Nanobody variants against small nuclear ribonucleoprotein G

Target, small nuclear ribonucleoprotein G: MSKAHPPELKKFMDKKLSMKLNGGRHVQGILRGFDPFMNLVIDECVEMATSGQQNNIGMVVIRGSSIIMLEALQRV

Starting nanobody, numbered sequentially along the chain: EVQLVESGGGLVQPGGSLRLSCAASGFNIGGNYMIGWVRRAPGKGEELVARILPDFGYTSYADSVKGRFTISADISKNTAYLQMNSLRVEDTAVYYCARRLVDIDPPGGNEWYWGQGTLVTVSS

Folding the sequences together gives this model.
């Protein structure tokens, strides 16, 4: 479950995502858009430091090549 | 040199329409730039009324203007627009086109760059 396939991004629209990025970075935010190259528009983006501190980033575009893992934050 | 030049402001009666233009130069409005319209009115502070990511077609609006204002962009003309319909007296403000980098690690930071502004007055 640690990776989403590109064709499934439409189902994640307007969902809060957790993303692991290159360099050990971890961000969460709401998917607002994407392009064919897996560049993601993420709003309300928060970076999760390993210390537990959260840093608010706001709206960002995250390049698909930087994403190691992606999952929707859903309740079972 | 980076410039944002707004035009299309003026005096209009309530219920009227105006279309603002934001001609950009020194950068391309596509890519990782968010283009926004920010308005300032006396006593109200700054309000981001609309924003667009042109390459993604993503738009969003403040609740105060939803259904009345439409932001758009023409990348080939390097120009963004704000169509303002059903104008109200409370829409009276100076409207600024603004841009912001939305890269997660932007070189030089992600501060807003502002144009000069164009005055919109909605009055009988």
């Amino acid at each position: 479950m640690s990776k989403a396939h590109p064709p499934e991004l439409k189902k994640f629209m307007d969902k809060k995502l957790s993303m692991k990025l290159n360099g050990g970075r971890h961000v969460q935010g709401i998917l607002r858009g994407f392009d064919p190259f897996m560049n993601l528009v993420i709003d309300e983006c928060v970076e999760m430091a390993t210390s537990g501190q959260q840093n608010n980033i706001g709206m960002v575009v995250i390049r698909g090549s930087s994403i190691i893992m992606l999952e929707a934050l859903q309740r079972v | 040199e980076v410039q944002l030049v707004e035009s299309g402001g003026g005096l209009v009666q309530p219920g009227g329409s105006l279309r603002l233009s934001c001609a950009a130069s020194g950068f391309n409005i596509g890519g990782n730039y968010m283009i926004g319209w920010v308005r300032r009115a006396p006593g109200k502070g700054e309000e981001l009324v609309a924003r667009i990511l042109p390459d993604f077609g993503y738009t969003s609006y403040a609740d105060s203007v939803k259904g009345r204002f439409t932001i758009s962009a023409d990348i080939s003309k390097n120009t963004a627009y704000l169509q303002m319909n059903s104008l109200r007296v409370e829409d009276t403000a100076v409207y600024y086109c603004a841009r912001r980098l939305v890269d997660i690690d932007p070189p030089g930071g992600n501060e807003w760059y502002w144009g000069q502004g164009t005055l919109v007055t909605v009055s009988s």

All structures and binding outcomes here were computed, and none was measured in an experiment.

1. The F56→Y variant was predicted to bind about as well as the starting design, which remained the parent, the best design so far. In CDR2, F56 lay against target F34, D35, N39, V41 and V61, and tyrosine kept all of these except F34. The shared aromatic ring probably did the work, with nothing gained from the hydroxyl.

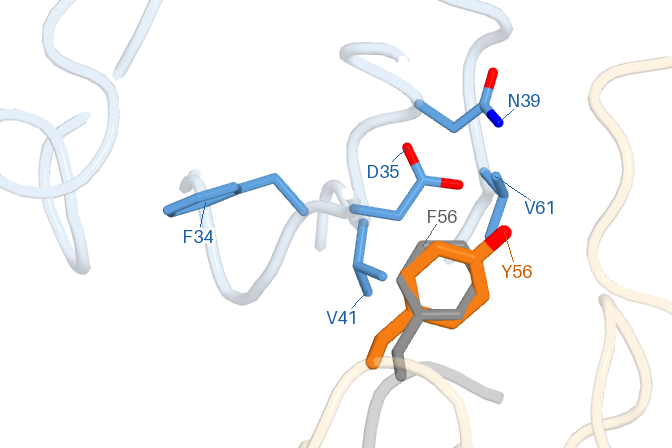
F56→Y beside target F34, D35, N39, V41 and V61, with the old side chain gray, the new one orange and the target's residues blue. The close-ups each come from a single predicted structure, whose polar contacts are dashed; the text follows the consensus of the predictions, so the two can differ.

2. Swapped into the parent, M34→L boosted predicted binding. This CDR1 methionine had only grazed target M59, whereas leucine packed against it. Binder L53 also gained contact with M59, while binder R51 lost it. The branched, less flexible leucine may have made a better hydrophobic seat for the target's methionine. The substitution was carried forward.

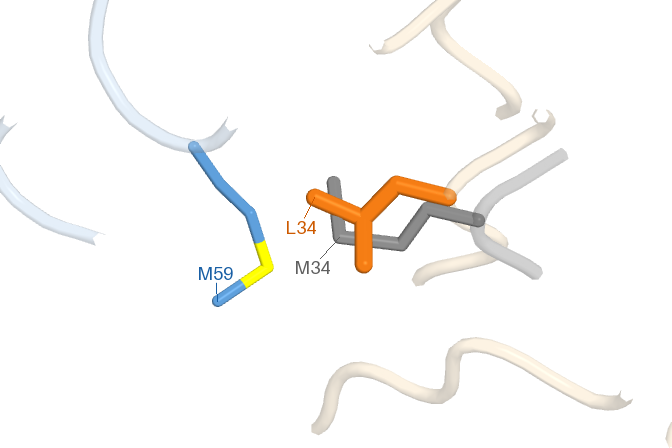
M34→L beside target M59.

3. Introducing Y58→I left predicted affinity about the same. This CDR2 position stayed against target R32 and traded target M59 for V41. Elsewhere, binder I104 reached target I62, but F56 lost target N39 and R100 lost its hydrogen bond to target I57. Gains and losses seemed to balance, and the parent was kept.

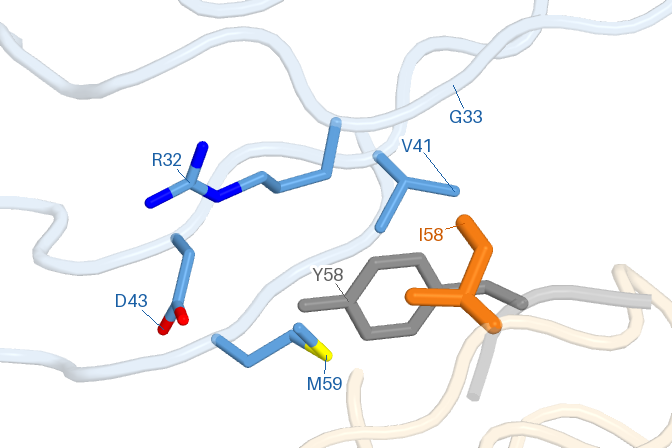
Y58→I among target R32, V41, D43 and M59.

4. The N32→L + Y58→R + R100→L variant, set against the parent, was a far weaker binder in the prediction and could not be placed reliably. In the parent, N32 in CDR1 skimmed target V61 and R63, Y58 lay on target R32 and M59, and R100 in CDR3 hydrogen-bonded to the target backbone at I57 and M59. A leucine side chain cannot make those bonds, and an arginine at 58 might have repelled target R32, but the effects were not separated.

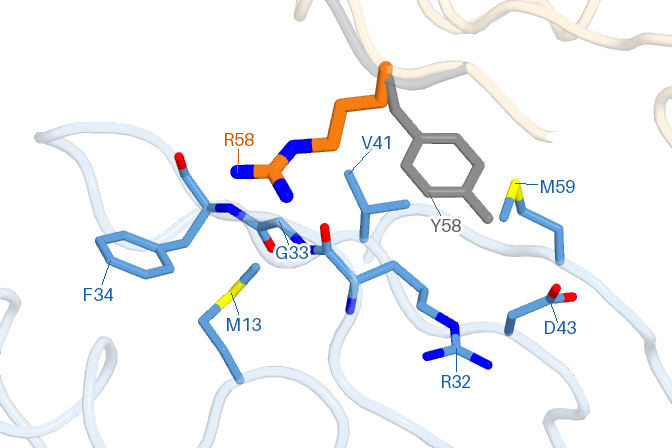
Y58→R, laid onto the parent's pose, near target R32, F34, V41, D43 and M59.

5. Placed in the parent, R100→V + L101→N impaired modelled binding. Valine lost the hydrogen bonds to target I57 and M59, while neighbouring position 101 had no lasting contact before or after. New contacts from binder N32 and I104 to target V61, and from I104 to target I62, did not compensate, and L53 left target M59. Losing the arginine was the likelier cause.

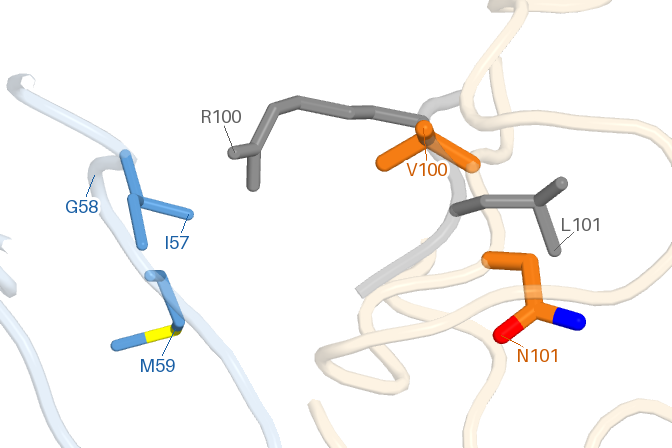
R100→V + L101→N with target I57, G58 and M59.

6. Introducing R51→T + F56→P + D103→G sharply lowered predicted affinity and left no dependable binding mode. In CDR2, the substitutions removed the arginine that paired with target D43 and the ring that covered the patch around target F34 and V41. Proline may also have distorted the loop. D103 in CDR3 had only brushed target V60 and V61, so the CDR2 changes were the more plausible causes.

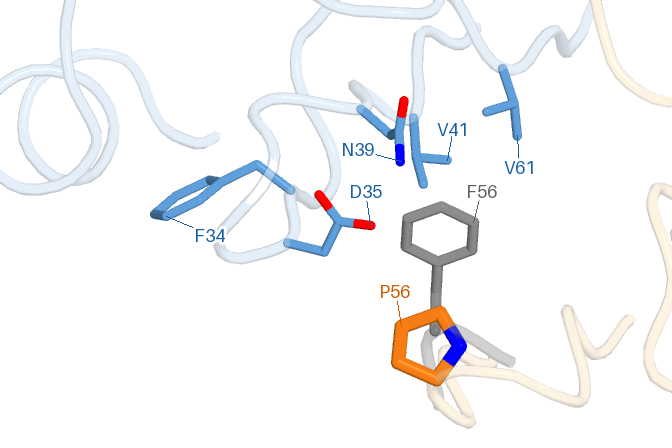
F56→P, laid onto the parent's pose, beside target F34, D35, N39, V41 and V61.

7. The L53→D variant was predicted to be a much weaker binder than the parent. L53 in CDR2 had rested on target V41 and M59, and with aspartate the complex had no convincing arrangement. Burying a carboxylate against these nonpolar side chains would probably strip it of water without offering a partner.

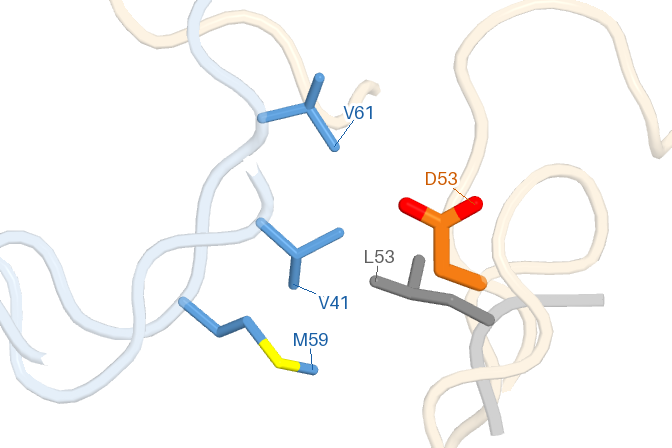
L53→D near target V41, M59 and V61.

8. Swapped into the parent, R100→A weakened computed binding. Alanine could not replace the hydrogen bonds to the backbone of target I57 and M59. Further along CDR3, I104 gained contacts with target R25, V60 and I62, but V102 lost its packing against target V61 and D105 its salt bridge to target R25. This lone substitution suggested that R100 both held the target and helped position the loop.

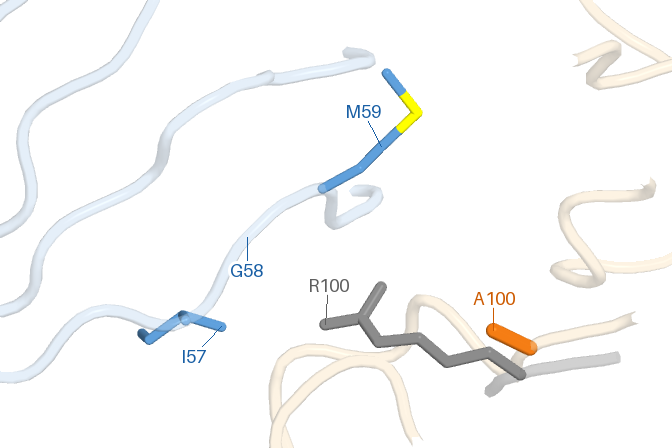
R100→A beside target I57, G58 and M59.

9. Introducing F56→S + Y58→I greatly reduced expected affinity, leaving the binder's placement uncertain. The lost rings had covered a surface running from target R32 and F34 to M59 and V61. Because Y58→I alone had been tolerated, the small, polar serine at 56 was the main suspect, although the substitutions may have compounded each other.

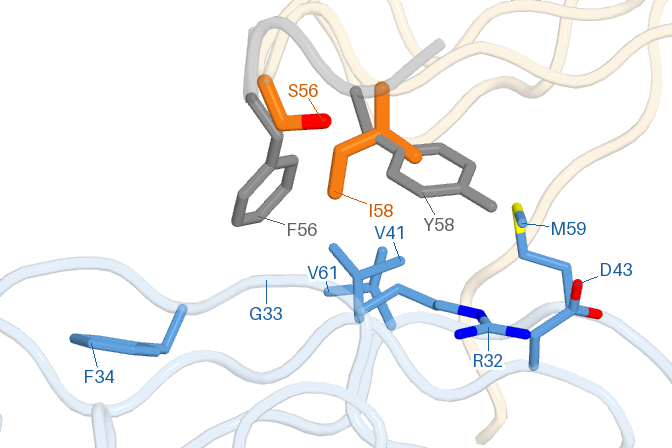
F56→S + Y58→I among target R32, F34, V41, M59 and V61.

10. The L53→W variant, compared with the parent, was modelled as a far weaker binder, with no trustworthy bound structure. Tryptophan kept the position hydrophobic, but its indole was probably too bulky for the space that leucine had filled against target V41 and M59.

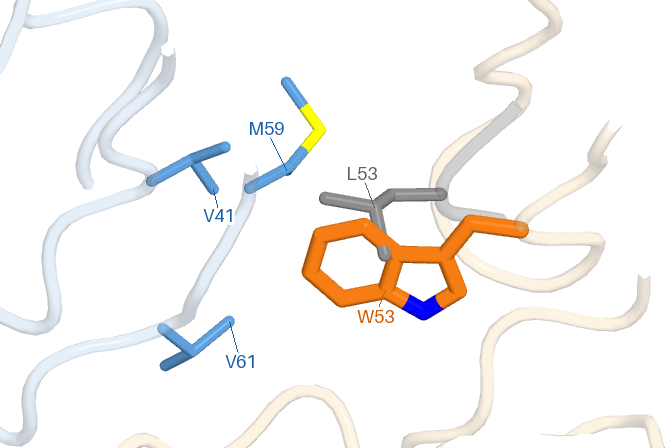
L53→W near target V41, M59 and V61.

11. In the parent, R100→Y severely impaired predicted binding, and no clear docking position emerged. Arginine had reached the backbone of target I57 and M59 with a flexible chain ending in hydrogen-bond donors. A rigid ring bearing a hydroxyl apparently could not reproduce that geometry, despite its size.

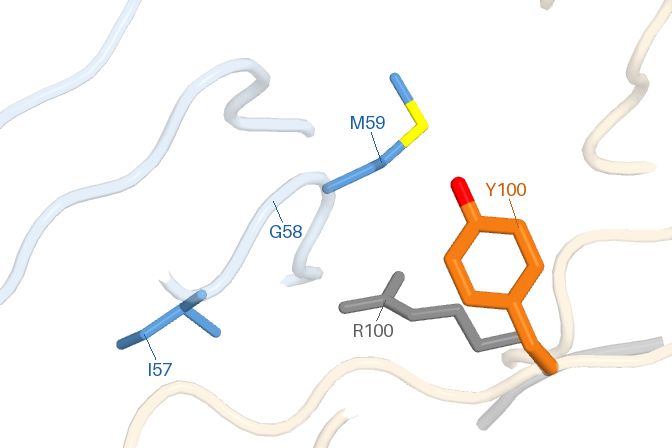
R100→Y, laid onto the parent's pose, beside target I57, G58 and M59.

12. Introducing R100→G lowered computed affinity by a large margin. The hydrogen bonds to target I57 and M59 disappeared and binder L53 lost M59, although N32 gained target V61 and I104 gained target I57 and V60. Glycine fared worse than alanine, perhaps because it also made CDR3 more flexible.

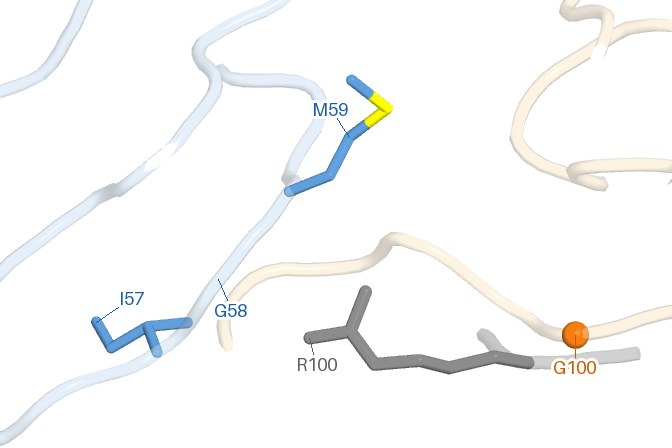
R100→G beside target I57, G58 and M59.

13. The N32→R + L53→I + Y58→F variant was predicted to bind more weakly than the parent. The new arginine packed against target V61 and hydrogen-bonded to its backbone, but brought a positive charge close to target R63. Binder I53 and F58 kept their predecessors' partners, with F58 adding target V41. Despite some new packing elsewhere, CDR3 lost the links from R100, V102 and I104 to target I57, M59 and R25, respectively. Charge repulsion or the altered CDR3 contacts could have been responsible, and no substitution could be singled out.

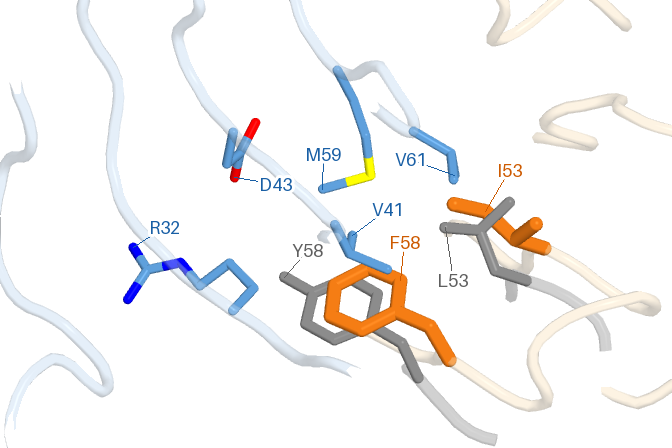
L53→I + Y58→F among target R32, V41, D43, M59 and V61.

14. Swapped into the parent, D55→R + P106→A improved predicted binding. D55 in CDR2 had made no stable contact, whereas arginine formed a salt bridge with target D35. Position 106 in CDR3 stayed off the target. Binder D103 gained a salt bridge with target R63, and N32 and I104 gained packing on target V61 and V60, while L53 and V102 lost theirs on target M59 and V61. Reversing the charge near D35 was a plausible cause, but removing the proline may also have let CDR3 settle differently. Both substitutions were carried forward.

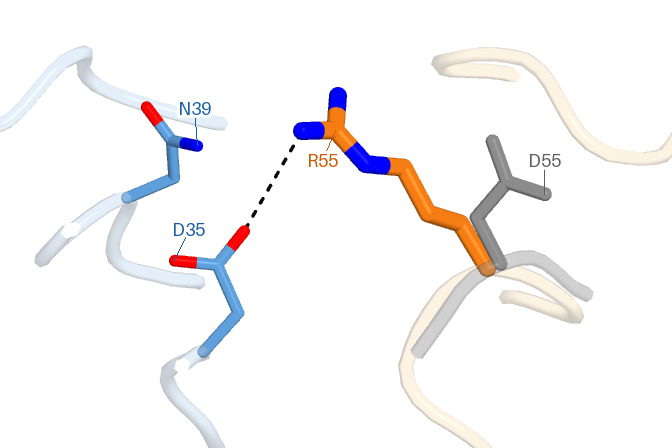
D55→R beside target D35 and N39.

15. Introducing R51→W + D105→Y cut modelled affinity steeply and gave no reliable complex. R51 had formed a salt bridge with target D43, and D105 in CDR3 had paired with target R25 and R63. Bulky, neutral aromatics could supply neither charge, which probably explained the loss, though the share of each was unknown.

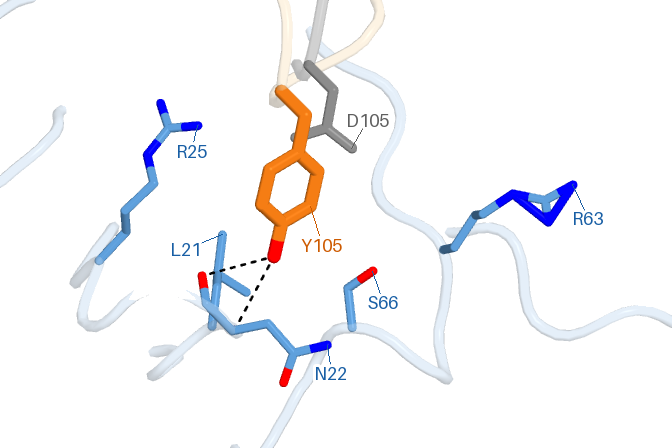
D105→Y near target L21, N22, R25, R63 and S66.

16. The L53→M variant, set against the parent, was a weaker predicted binder. Leucine in this parent touched only target V41, while methionine reached M59 and V61 as well, so the contacts did not explain the result. The cost of ordering a more flexible side chain was one possibility.

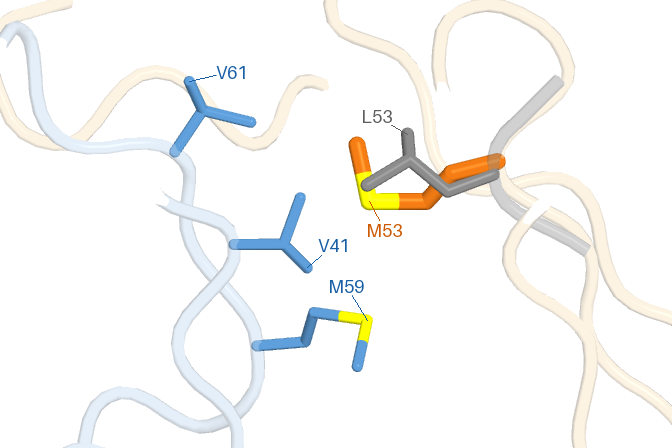
L53→M near target V41, M59 and V61.

17. Added to the parent, G31→D + L101→N + E111→R boosted computed binding. Neither position 31 in CDR1 nor positions 101 and 111 in CDR3 held a persistent contact with the target, before or after. Direct contacts therefore gave no explanation, and an effect on loop shape or charge distribution remained conjecture. All three substitutions were carried forward.

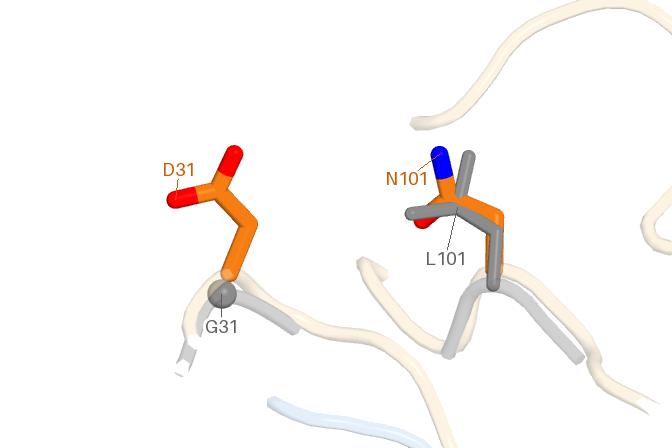
G31→D + L101→N, with no target residue close enough to be drawn.

18. Introducing L53→K greatly lowered predicted affinity. Lysine still lay against target V41, but binder F56 lost its contact with target V61. Taken with the aspartate result, this suggested that the nonpolar patch tolerated a charge of neither sign at position 53.

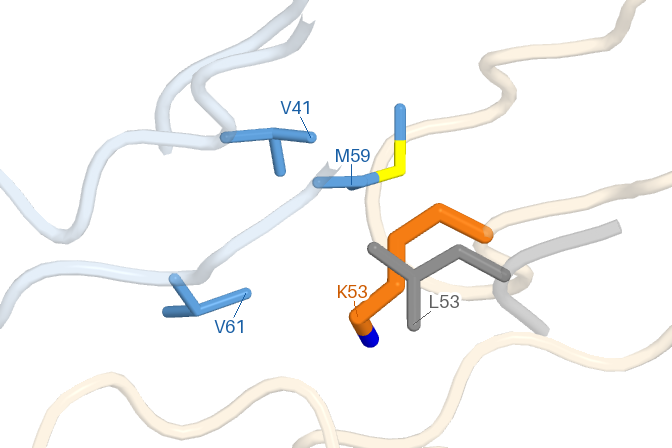
L53→K near target V41, M59 and V61.

19. The Y58→L + D103→L + I104→L variant was predicted to be roughly equivalent to the parent. L58 kept target R32 and exchanged M59 for V41, and L103 replaced the salt bridge to target R63 with packing. L104 lost target R25 but kept V60, I62 and the backbone hydrogen bond with V61, while F56 lost target N39 and V61. These positions appeared to accept leucine, though opposing effects may have cancelled. The parent was kept.

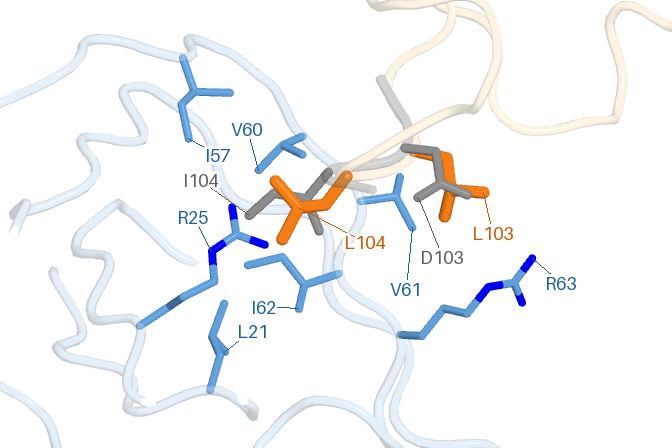
D103→L + I104→L among target R25, V60, V61, I62 and R63.

The best design overall was the variant from trial 17: EVQLVESGGGLVQPGGSLRLSCAASGFNIGDNYLIGWVRRAPGKGEELVARILPRFGYTSYADSVKGRFTISADISKNTAYLQMNSLRVEDTAVYYCARRNVDIDAPGGNRWYWGQGTLVTVSS

It carried G31→D + M34→L + D55→R + L101→N + P106→A + E111→R and was predicted to bind far better than the starting design. Its interface was modelled with moderate confidence.

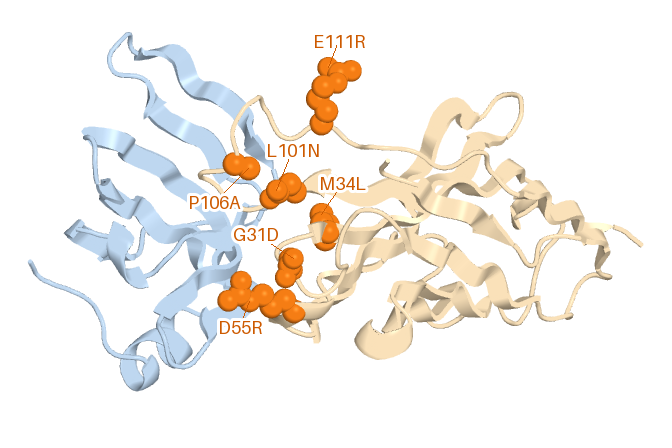
The whole final complex, with the target pale blue, the binder pale orange and the side chains that differ from the start as orange spheres.

The predictions favored a binder that covered the target's nonpolar patch at V41, M59 and V61 with closely fitting side chains. That meant leucine at binder positions 34 and 53 and an aromatic ring at 56, where phenylalanine and tyrosine served about equally. Position 58 was more forgiving, accepting tyrosine, isoleucine or, in combination, leucine against target R32. In CDR3, arginine at 100 was favored over every replacement tried, probably for its hydrogen bonding to the target backbone at M59. V102 and I104 added nonpolar packing and main-chain hydrogen bonds with target V61.

Around this core, the favored designs matched charges, with binder R51 against target D43, D103 against target R63, and D105 against target R25 and R63, although the charge at 103 appeared dispensable. Arginine at 55 was favored together with alanine at 106, but its salt bridge to target D35 was not among the final design's contacts. Binder D31, N101 and R111 helped as a group for reasons that stayed unclear. The predictions went against a charge, a bulky ring or methionine at 53, and against any loss of R100. They also disfavored combinations that removed the ring at 56, stripped the charges at 51 and 105, or put an arginine next to target R63.